# Swapping side chains on a minibinder against a DUF1436 protein

The starting design is a 74-residue minibinder modelled against a DUF1436 family protein from Alphaproteobacteria. Every structure and binding effect here is computed, and none is measured.

Target: MKEDRSYYDLPNGDRRENYSVTANAFTKFYLIESKVCYRAALPDPEGVRHVLPPEASAEEIGAAILDALAHSRFIPPSHPEFDALFTQRKAAELVDTYDAELMRLAGVKTKASLYRGAKGVNVTHHADWGEITIFACARRKGRYFWSQTTDVSGEETVPFGASAREVGEAYLRALAKGGSVS

Starting design: MKDLEIKVDGDILYITILGMRSIINVKHFTEETIEKLIEEIEESYELLLKVAKSGRKKAPLNLGEFQVYLYKID

This is the structural model for those sequences.
């Protein structure tokens, strides 16, 4: 019914309050982590990271996503942590440490091996909106970070009050539709 | 990238591609971060072009770490 050209942004181009989870499917596990958000979604040193076996049910995946979403933080320029997290990019410095941990968990020796066959999904919720949006993502060749796929069929939405099962099922549908590009 | 325009005017970075636009407040970005954002946008040209040709009216995009929202200009 409503179309809002400023869906993600305020009229001054500043960012609307939003929360984000990265929920990636690696060959040997799901990794579901909360993010610190402004105009970027970065690792949160105080956030949560759920590692689930590949046999995890939709309900287990959805519960982890909802828990991670509840721990996500929106850090605007007025927040005392903004400068450290986004201007100085201290949160981004954690990526290599986290990749090394994941490589150890997966039993692989390179980032290339870790990310081989992996599928990315981002989960977002904007404050005061009635839905959670789930986006299929892919990594570009030669890179180890995620961009939304050009196949927009990988997008799913659920109500903000959706159950863990509903969230997990939407995640699995998005995951099945994406992951083949770049 | 003849269909992609990126312009920084004061505190605002504008992206235009085939009738879709994004407005990004970069007041709190360092020059290095703005350069990284521009690089990510340029590296994403084929994605942006496909989105702009898709007939979508809005597209929330993850361009590396950056959240970029494209919307159709009417």
């Amino acid at each position: 019914m409503k179309e809002d050209r400023s869906y993600y942004d305020l009229p001054n181009g500043d960012r609307r309050e939003n929360y984000s989870v990265t929920a990636n499917a690696f060959t040997k596990f799901y990794l579901i982590e909360s993010k610190v958000c402004y105009r970027a979604a970065l690792p949160d040193p105080e956030g949560v990271r759920h590692v689930l076996p590949p046999e995890a049910s939709a309900e287990e995946i959805g519960a982890a996503i909802l828990d991670a979403l509840a721990h996500s933080r929106f850090i605007p320029p007025s927040h005392p942590e903004f400068d450290a997290l986004f201007t100085q990019r201290k949160a981004a410095e954690l990526v290599d440490t986290y990749d090394a941990e994941l490589m150890r968990l997966a039993g692989v020796k390179t980032k290339a091996s870790l990310y081989r066959g992996a599928k990315g999904v981002n989960v977002t919720h904007h404050a005061d909106w009635g839905e959670i949006t789930i986006f299929a993502c892919a990594r570009r060749k030669g890179r180890y970070f995620w961009s939304q796929t050009t196949d927009v069929s990988g997008e799913e939405t659920v109500p903000f009050g959706a159950s863990a099962r509903e969230v997990g099922e939407a995640y699995l549908r998005a995951l099945a539709k994406g992951g083949s590009v770049s | 990238m003849k269909d992609l325009e990126i312009k920084v005017d004061g505190d605002i970075l504008y992206i235009t591609i085939l009738g879709m636009r994004s407005i990004i407040n970069v007041k709190h970005f360092t020059e290095e971060t703005i350069e990284k954002l521009i690089e990510e946008i340029e590296e994403s040209y084929e994605l942006l072009l496909k989105v702009a040709k898709s007939g979508r009216k809005k597209a929330p995009l993850n361009l590396g770490e950056f959240q970029v929202y494209l919307y159709k200009i009417d």

The binder's stretch from Asn62 to Gln67 makes backbone hydrogen bonds with target Arg39, Ala41, Ser147 and Gln148. Its first helix presents Glu40, Glu43 and Ser44 to target Arg140 and Arg143, while a loop rests His28 on target Pro77 and Phe82.

Each design is compared with the parent sequence, the best so far. Swaps are always in the binder, and carry forward only after a predicted gain.

## Gln67 to Met

Gln67, in strand 5, hydrogen-bonds to target Arg15 and Asn18. Swapping it for Met leaves predicted binding about level. Methionine drops those bonds but keeps the backbone link to target Arg39 and touches Tyr8 and Ala40, so packing may compensate.

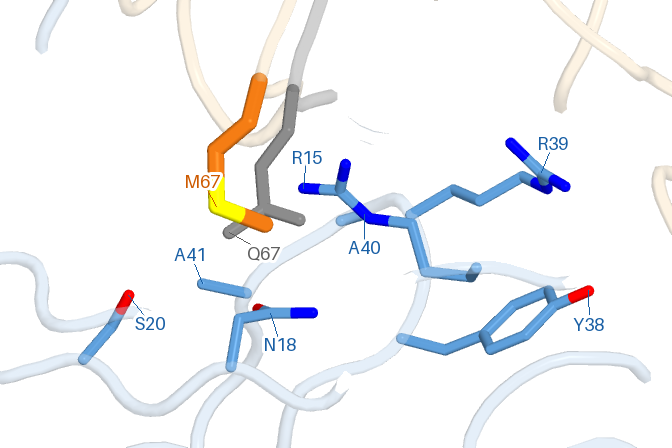
Gln67 to Met, with the old side chain gray, the new one orange and target residues, including Arg15, Asn18 and Arg39, blue. In every panel, a dashed line is a polar contact in that particular model; the description keeps to bonds found in a majority of the models.

## Lys36 to Trp and Arg56 to Asn

Helical Lys36 lies against the like-charged target Arg89, and loop residue Arg56 forms a salt bridge with target Glu155. Together the swaps bring a predicted loss. Trp36 still rests on target Arg89, but Asn56 has no lasting partner. The missing bridge may matter, though neither swap is tested alone.

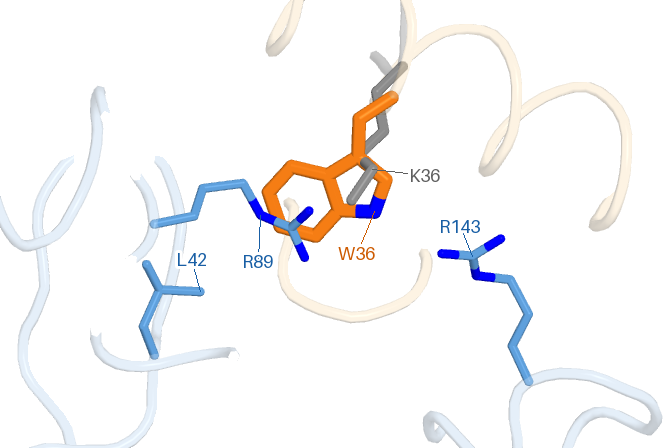
Lys36 to Trp beside target Leu42, Arg89 and Arg143.

## Arg56 to His and Phe66 to Arg

Arg56 pairs with target Glu155, while Phe66 in strand 5 only grazes target Arg39 and Ala40. The predicted loss is large. The binder cannot be placed reliably, so no new contacts are available to explain it.

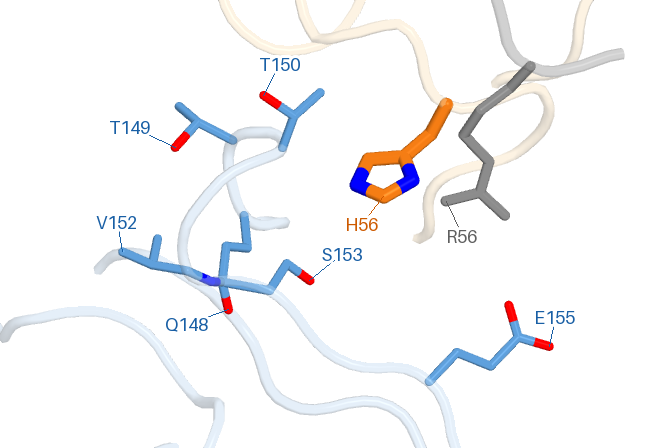
Arg56 to His near target Thr150, Val152 and Glu155.

## His28 to Tyr

His28 leans from its loop onto target Pro77 and Phe82. With Tyr here, the prediction hardly moves. The binder shifts but keeps both contacts, suggesting that this nonpolar patch accepts either ring.

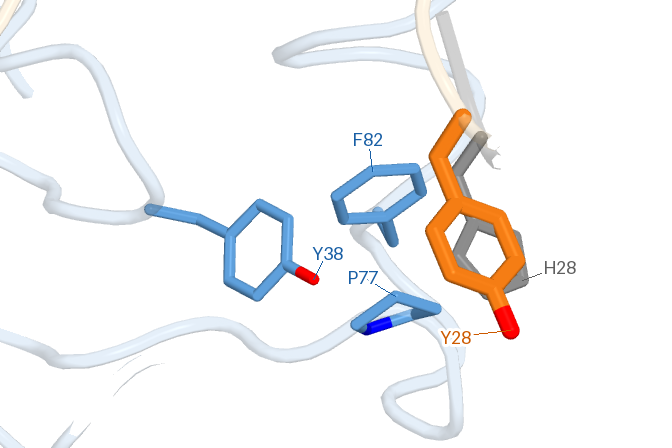
His28 to Tyr with target Tyr38, Pro77 and Phe82.

## Arg56 to Asp and Tyr69 to Gln

Arg56 bridges to target Glu155. Tyr69, in strand 5, bonds to the backbone of target Asp4 and lies along Arg5 through Tyr8. A predicted loss follows. Both replacements barely reach the target, and binder Gln67 loses its bond to target Asn18. Charge reversal or reduced packing could be responsible.

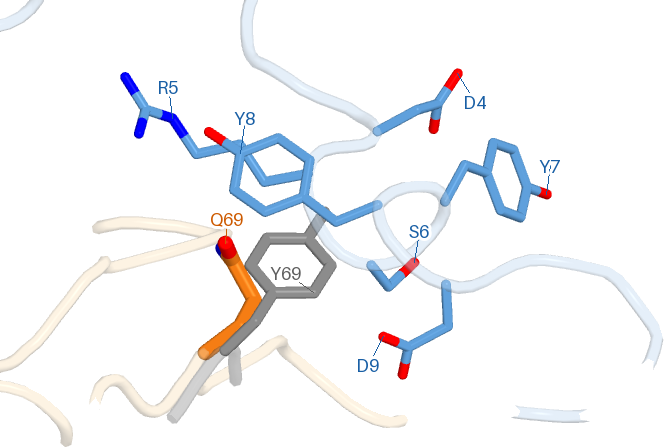
Tyr69 to Gln alongside target Asp4 through Asp9.

## Glu43 to Tyr

Glu43, on the helix, forms a salt bridge with target Arg143. This swap is predicted to be neutral. Tyrosine lies against target Arg140 and bonds to the backbone of Lys141, perhaps offsetting the lost bridge and lost bonds to target Ser147 and Gln148.

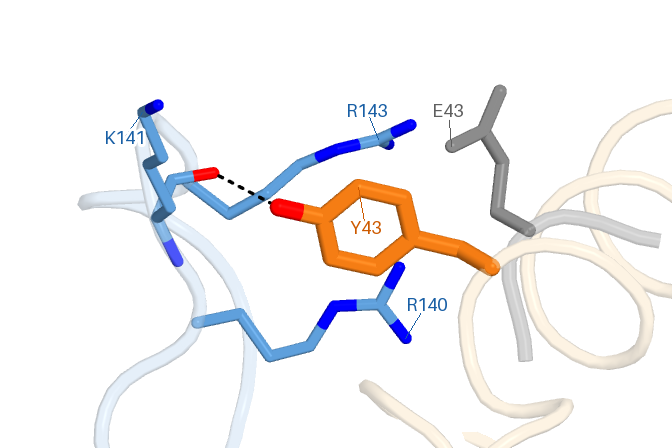
Glu43 to Tyr among target Arg140, Lys141 and Arg143.

## Glu40 to Phe and Glu65 to Arg

Helical Glu40 pairs with target Arg140 and Arg143. Loop residue Glu65 pairs with target Arg89 and contacts Ala40 through Leu42. The result is a predicted loss. In a shifted pose, Phe40 has no steady contact and Arg65 only faint ones. Removing both acids probably suits this arginine-rich surface poorly.

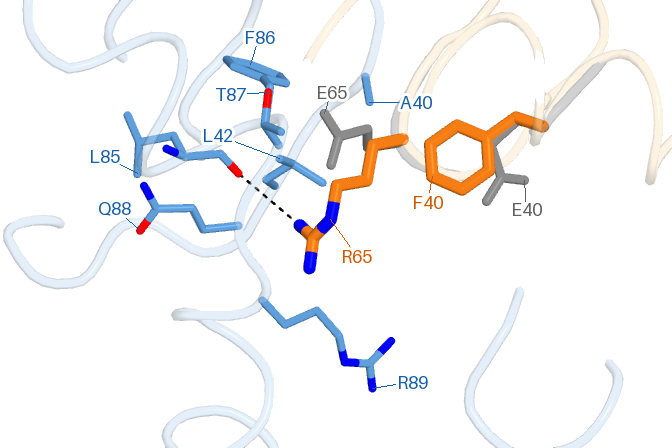
Glu65 to Arg and Glu40 to Phe, with the old binder overlaid on the new pose and target Ala40, Leu42 and Arg89 drawn.

## Gln67 to Phe

Gln67 sits among target Arg15, Asn18, Arg39 and Ala40. Phenylalanine causes a large predicted loss. No dependable pose emerges. Since flexible methionine is tolerated, the likely trouble is fitting a rigid ring here.

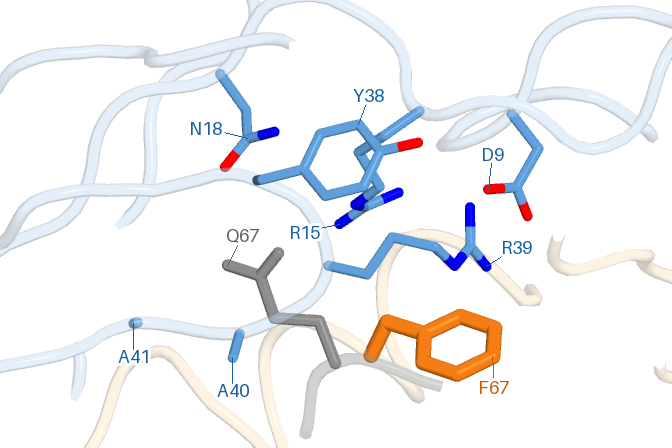
Gln67 to Phe, overlaid on the parent pose near target Arg15, Asn18 and Arg39.

## Leu61 to Gln and Asp74 to Trp

Leu61, in strand 4, brushes target Gln148, and the terminal Asp74 has no regular target contact. This design shows a large predicted loss. Its placement is uncertain, and the sparse original contacts do not explain why.

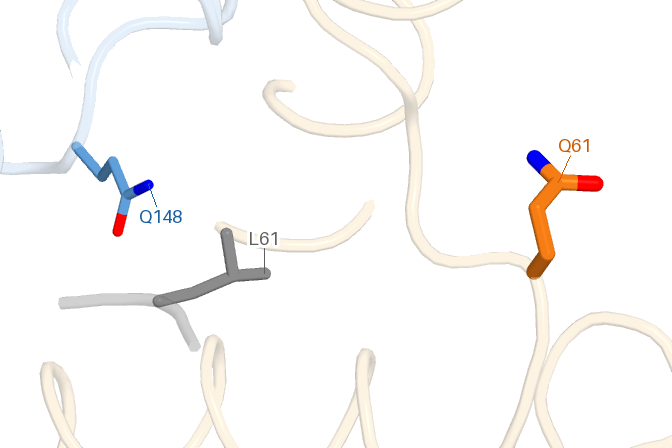
Leu61 to Gln, overlaid on the parent pose beside target Gln148.

## Glu65 to Arg

Glu65, the partner of target Arg89, now changes alone. Predicted binding is essentially unchanged. The binder shifts, with Arg65 keeping the backbone bond to target Ala41 and reaching Gln88 and Phe145. The earlier paired loss therefore probably reflects Glu40 to Phe, or the combination.

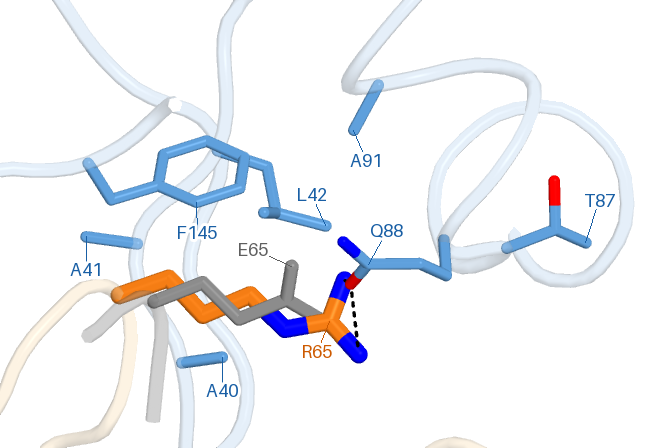
Glu65 to Arg with target Ala41, Gln88 and Phe145.

## His28 to Ile and Ser44 to Ile

His28 touches target Pro77 and Phe82, while helical Ser44 hydrogen-bonds to target Arg140. A large loss is predicted, with no trustworthy pose. Isoleucine supplies neither a flat ring nor a hydroxyl, and either absence might contribute.

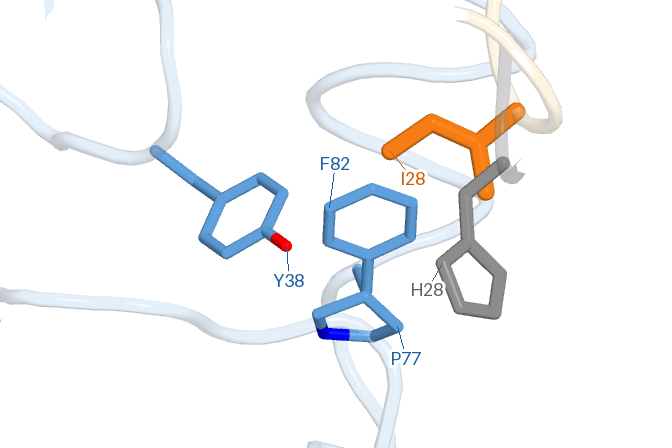
His28 to Ile near target Tyr38, Pro77 and Phe82.

## Leu63 to Phe

Leu63, in strand 4, just reaches target Ser147. Enlarging it gives a predicted loss. Phe63 only skims target Arg140, Trp146 and Ser147, and binder Gly64 loses its backbone bond to that serine. The ring may disturb the neighbouring backbone.

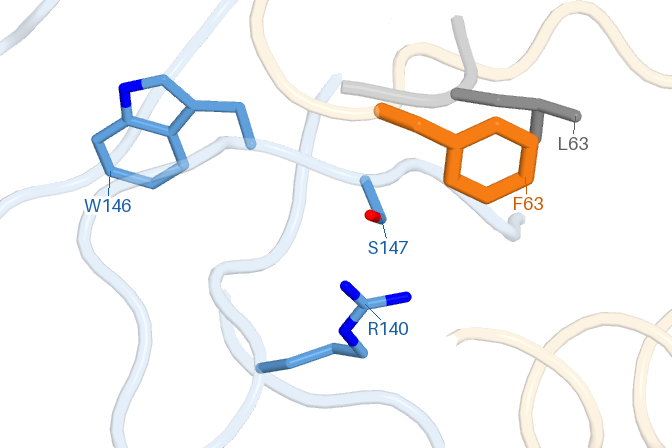
Leu63 to Phe beside target Arg140, Trp146 and Ser147.

## His28 to Phe and Tyr71 to Phe

His28 rests on target Pro77 and Phe82, and Tyr71 in strand 5 grazes target Arg5. The pair yields a predicted gain, and this design becomes the parent sequence. Phe28 keeps the same partners, Phe71 meets target Glu3 and Asp4, and the shifted binder adds packing elsewhere. Less polar rings may settle better, but the credit cannot be divided.

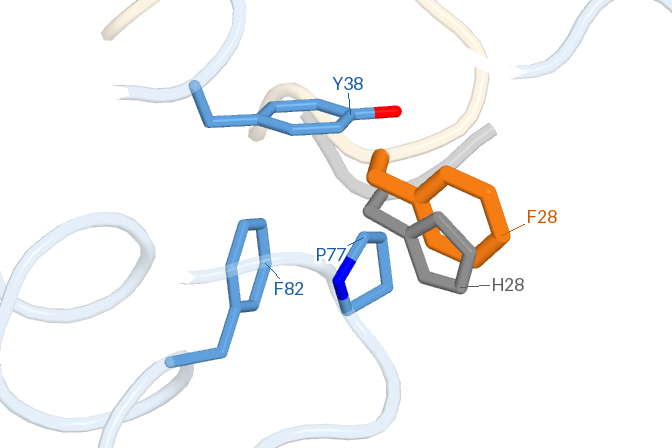
His28 to Phe with target Tyr38, Pro77 and Phe82.

## Lys58 to Arg

Lys58, in strand 4, has no consistent target partner. Neither gain nor loss is predicted for Arg. It touches target Trp129 and bridges to Glu131, but the binder moves and its Ile23 and Phe71 lose contacts, possibly cancelling the benefit.

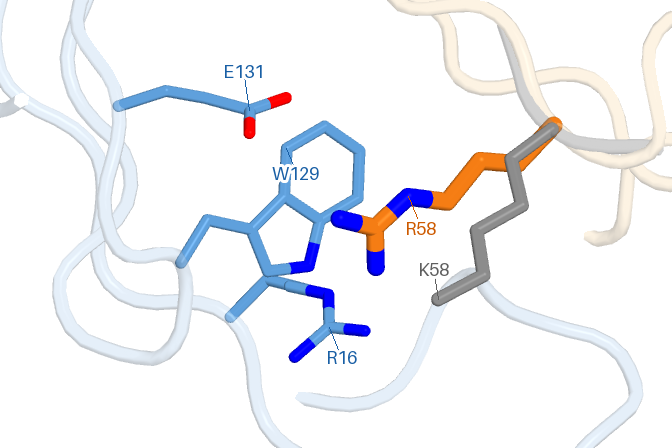
Lys58 to Arg near target Trp129 and Glu131, with the old binder overlaid on the new pose.

## Arg56 to Phe and Leu61 to Tyr

In this parent sequence, Arg56 lightly touches target Thr150, Asp151 and Glu155, and Leu61 lies on target Thr149. The swaps produce a large predicted loss. Phe56 meets target Thr150 and Tyr61 meets target Ser147, while binder Thr30, Phe66 and Phe71 lose packing. Accommodating the rings may pull the binder out of position.

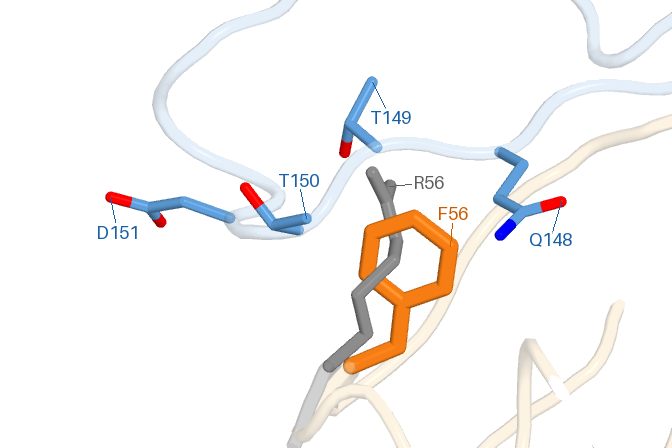
Arg56 to Phe near target Gln148 through Asp151, with the old binder overlaid on the new pose.

## Lys50 to Asn

Helical Lys50 makes glancing contact with target Ser182. The prediction stays about even. Asn50 bonds to the backbone of target Thr150, but binder Glu43 loses its backbone bond to target Arg140 as the pose shifts, an apparent trade.

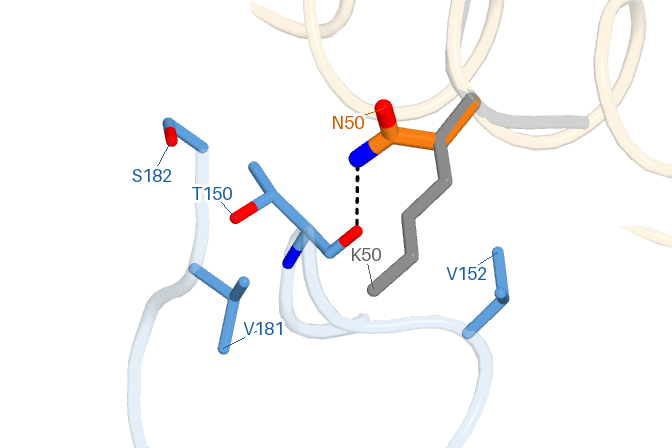
Lys50 to Asn near target Thr150 and Ser182, with the old binder overlaid on the new pose.

## Pro60 to Tyr

Pro60, in strand 4, nestles against target Tyr7 and Phe135. Replacing it leads to a predicted loss. Tyr60 contacts target Tyr8 and Phe135 and bonds to Thr124, yet binder Phe66, Gln67 and Phe71 each lose packing. The added bulk may displace strand 5.

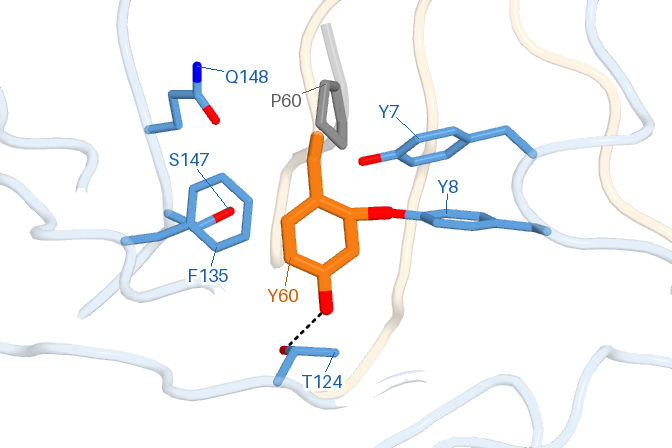
Pro60 to Tyr among target Tyr7, Tyr8, Thr124 and Phe135.

## Tyr69 to Val

Tyr69 hydrogen-bonds to target Asp4 and lies against Tyr7 and Tyr8. Valine brings a large predicted gain and is kept. Val69 now rests on target Trp129. The repositioned binder gives up some packing, but its Phe29, Thr33 and Glu40 gain contacts with target Tyr38, Arg89 and Phe145, respectively. A compact, nonpolar residue suited to strands may let the whole interface seat better.

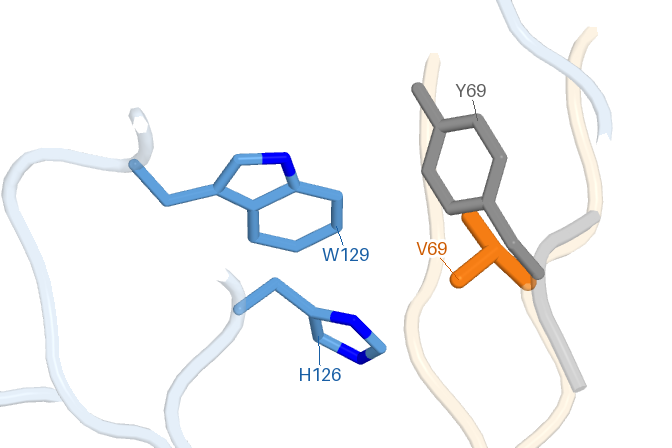
Tyr69 to Val near target His126 and Trp129, with the old binder overlaid on the new pose.

## His28 to Phe, Tyr69 to Val and Tyr71 to Phe together

The best design carries these three swaps and shows a large predicted gain over the start.

Final sequence: MKDLEIKVDGDILYITILGMRSIINVKFFTEETIEKLIEEIEESYELLLKVAKSGRKKAPLNLGEFQVVLFKID

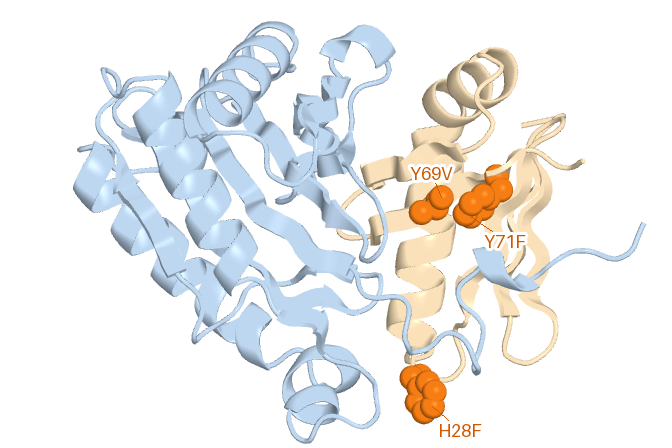
The final complex, with the target pale blue, the binder pale orange and side chains that differ from the start as orange spheres.

## What this target wants from a binder

The predictions favor a binder whose Asn62, Gly64, Glu65 and Gln67 make backbone bonds to target Gln148, Ser147, Ala41 and Arg39. On the helix, they favor keeping acidic Glu40 and small, polar Ser44 facing target Arg140, although both are changed only in pairs. The charges at binder positions 43 and 65 are individually replaceable.

Around this core, the favored design puts a ring at binder position 28 against target Pro77 and Phe82, and another at 71 against target Tyr8. Compact, nonpolar binder residues, Pro60 and Val69, meet target Trp129.

The predictions disfavor aromatic bulk at binder positions 60, 63 and 67, the last of which accepts flexible Gln or Met. Every paired swap involving binder Arg56 or Leu61 also gives a predicted loss, so both are best retained. Avoid adding a local contact at the expense of the surrounding interface.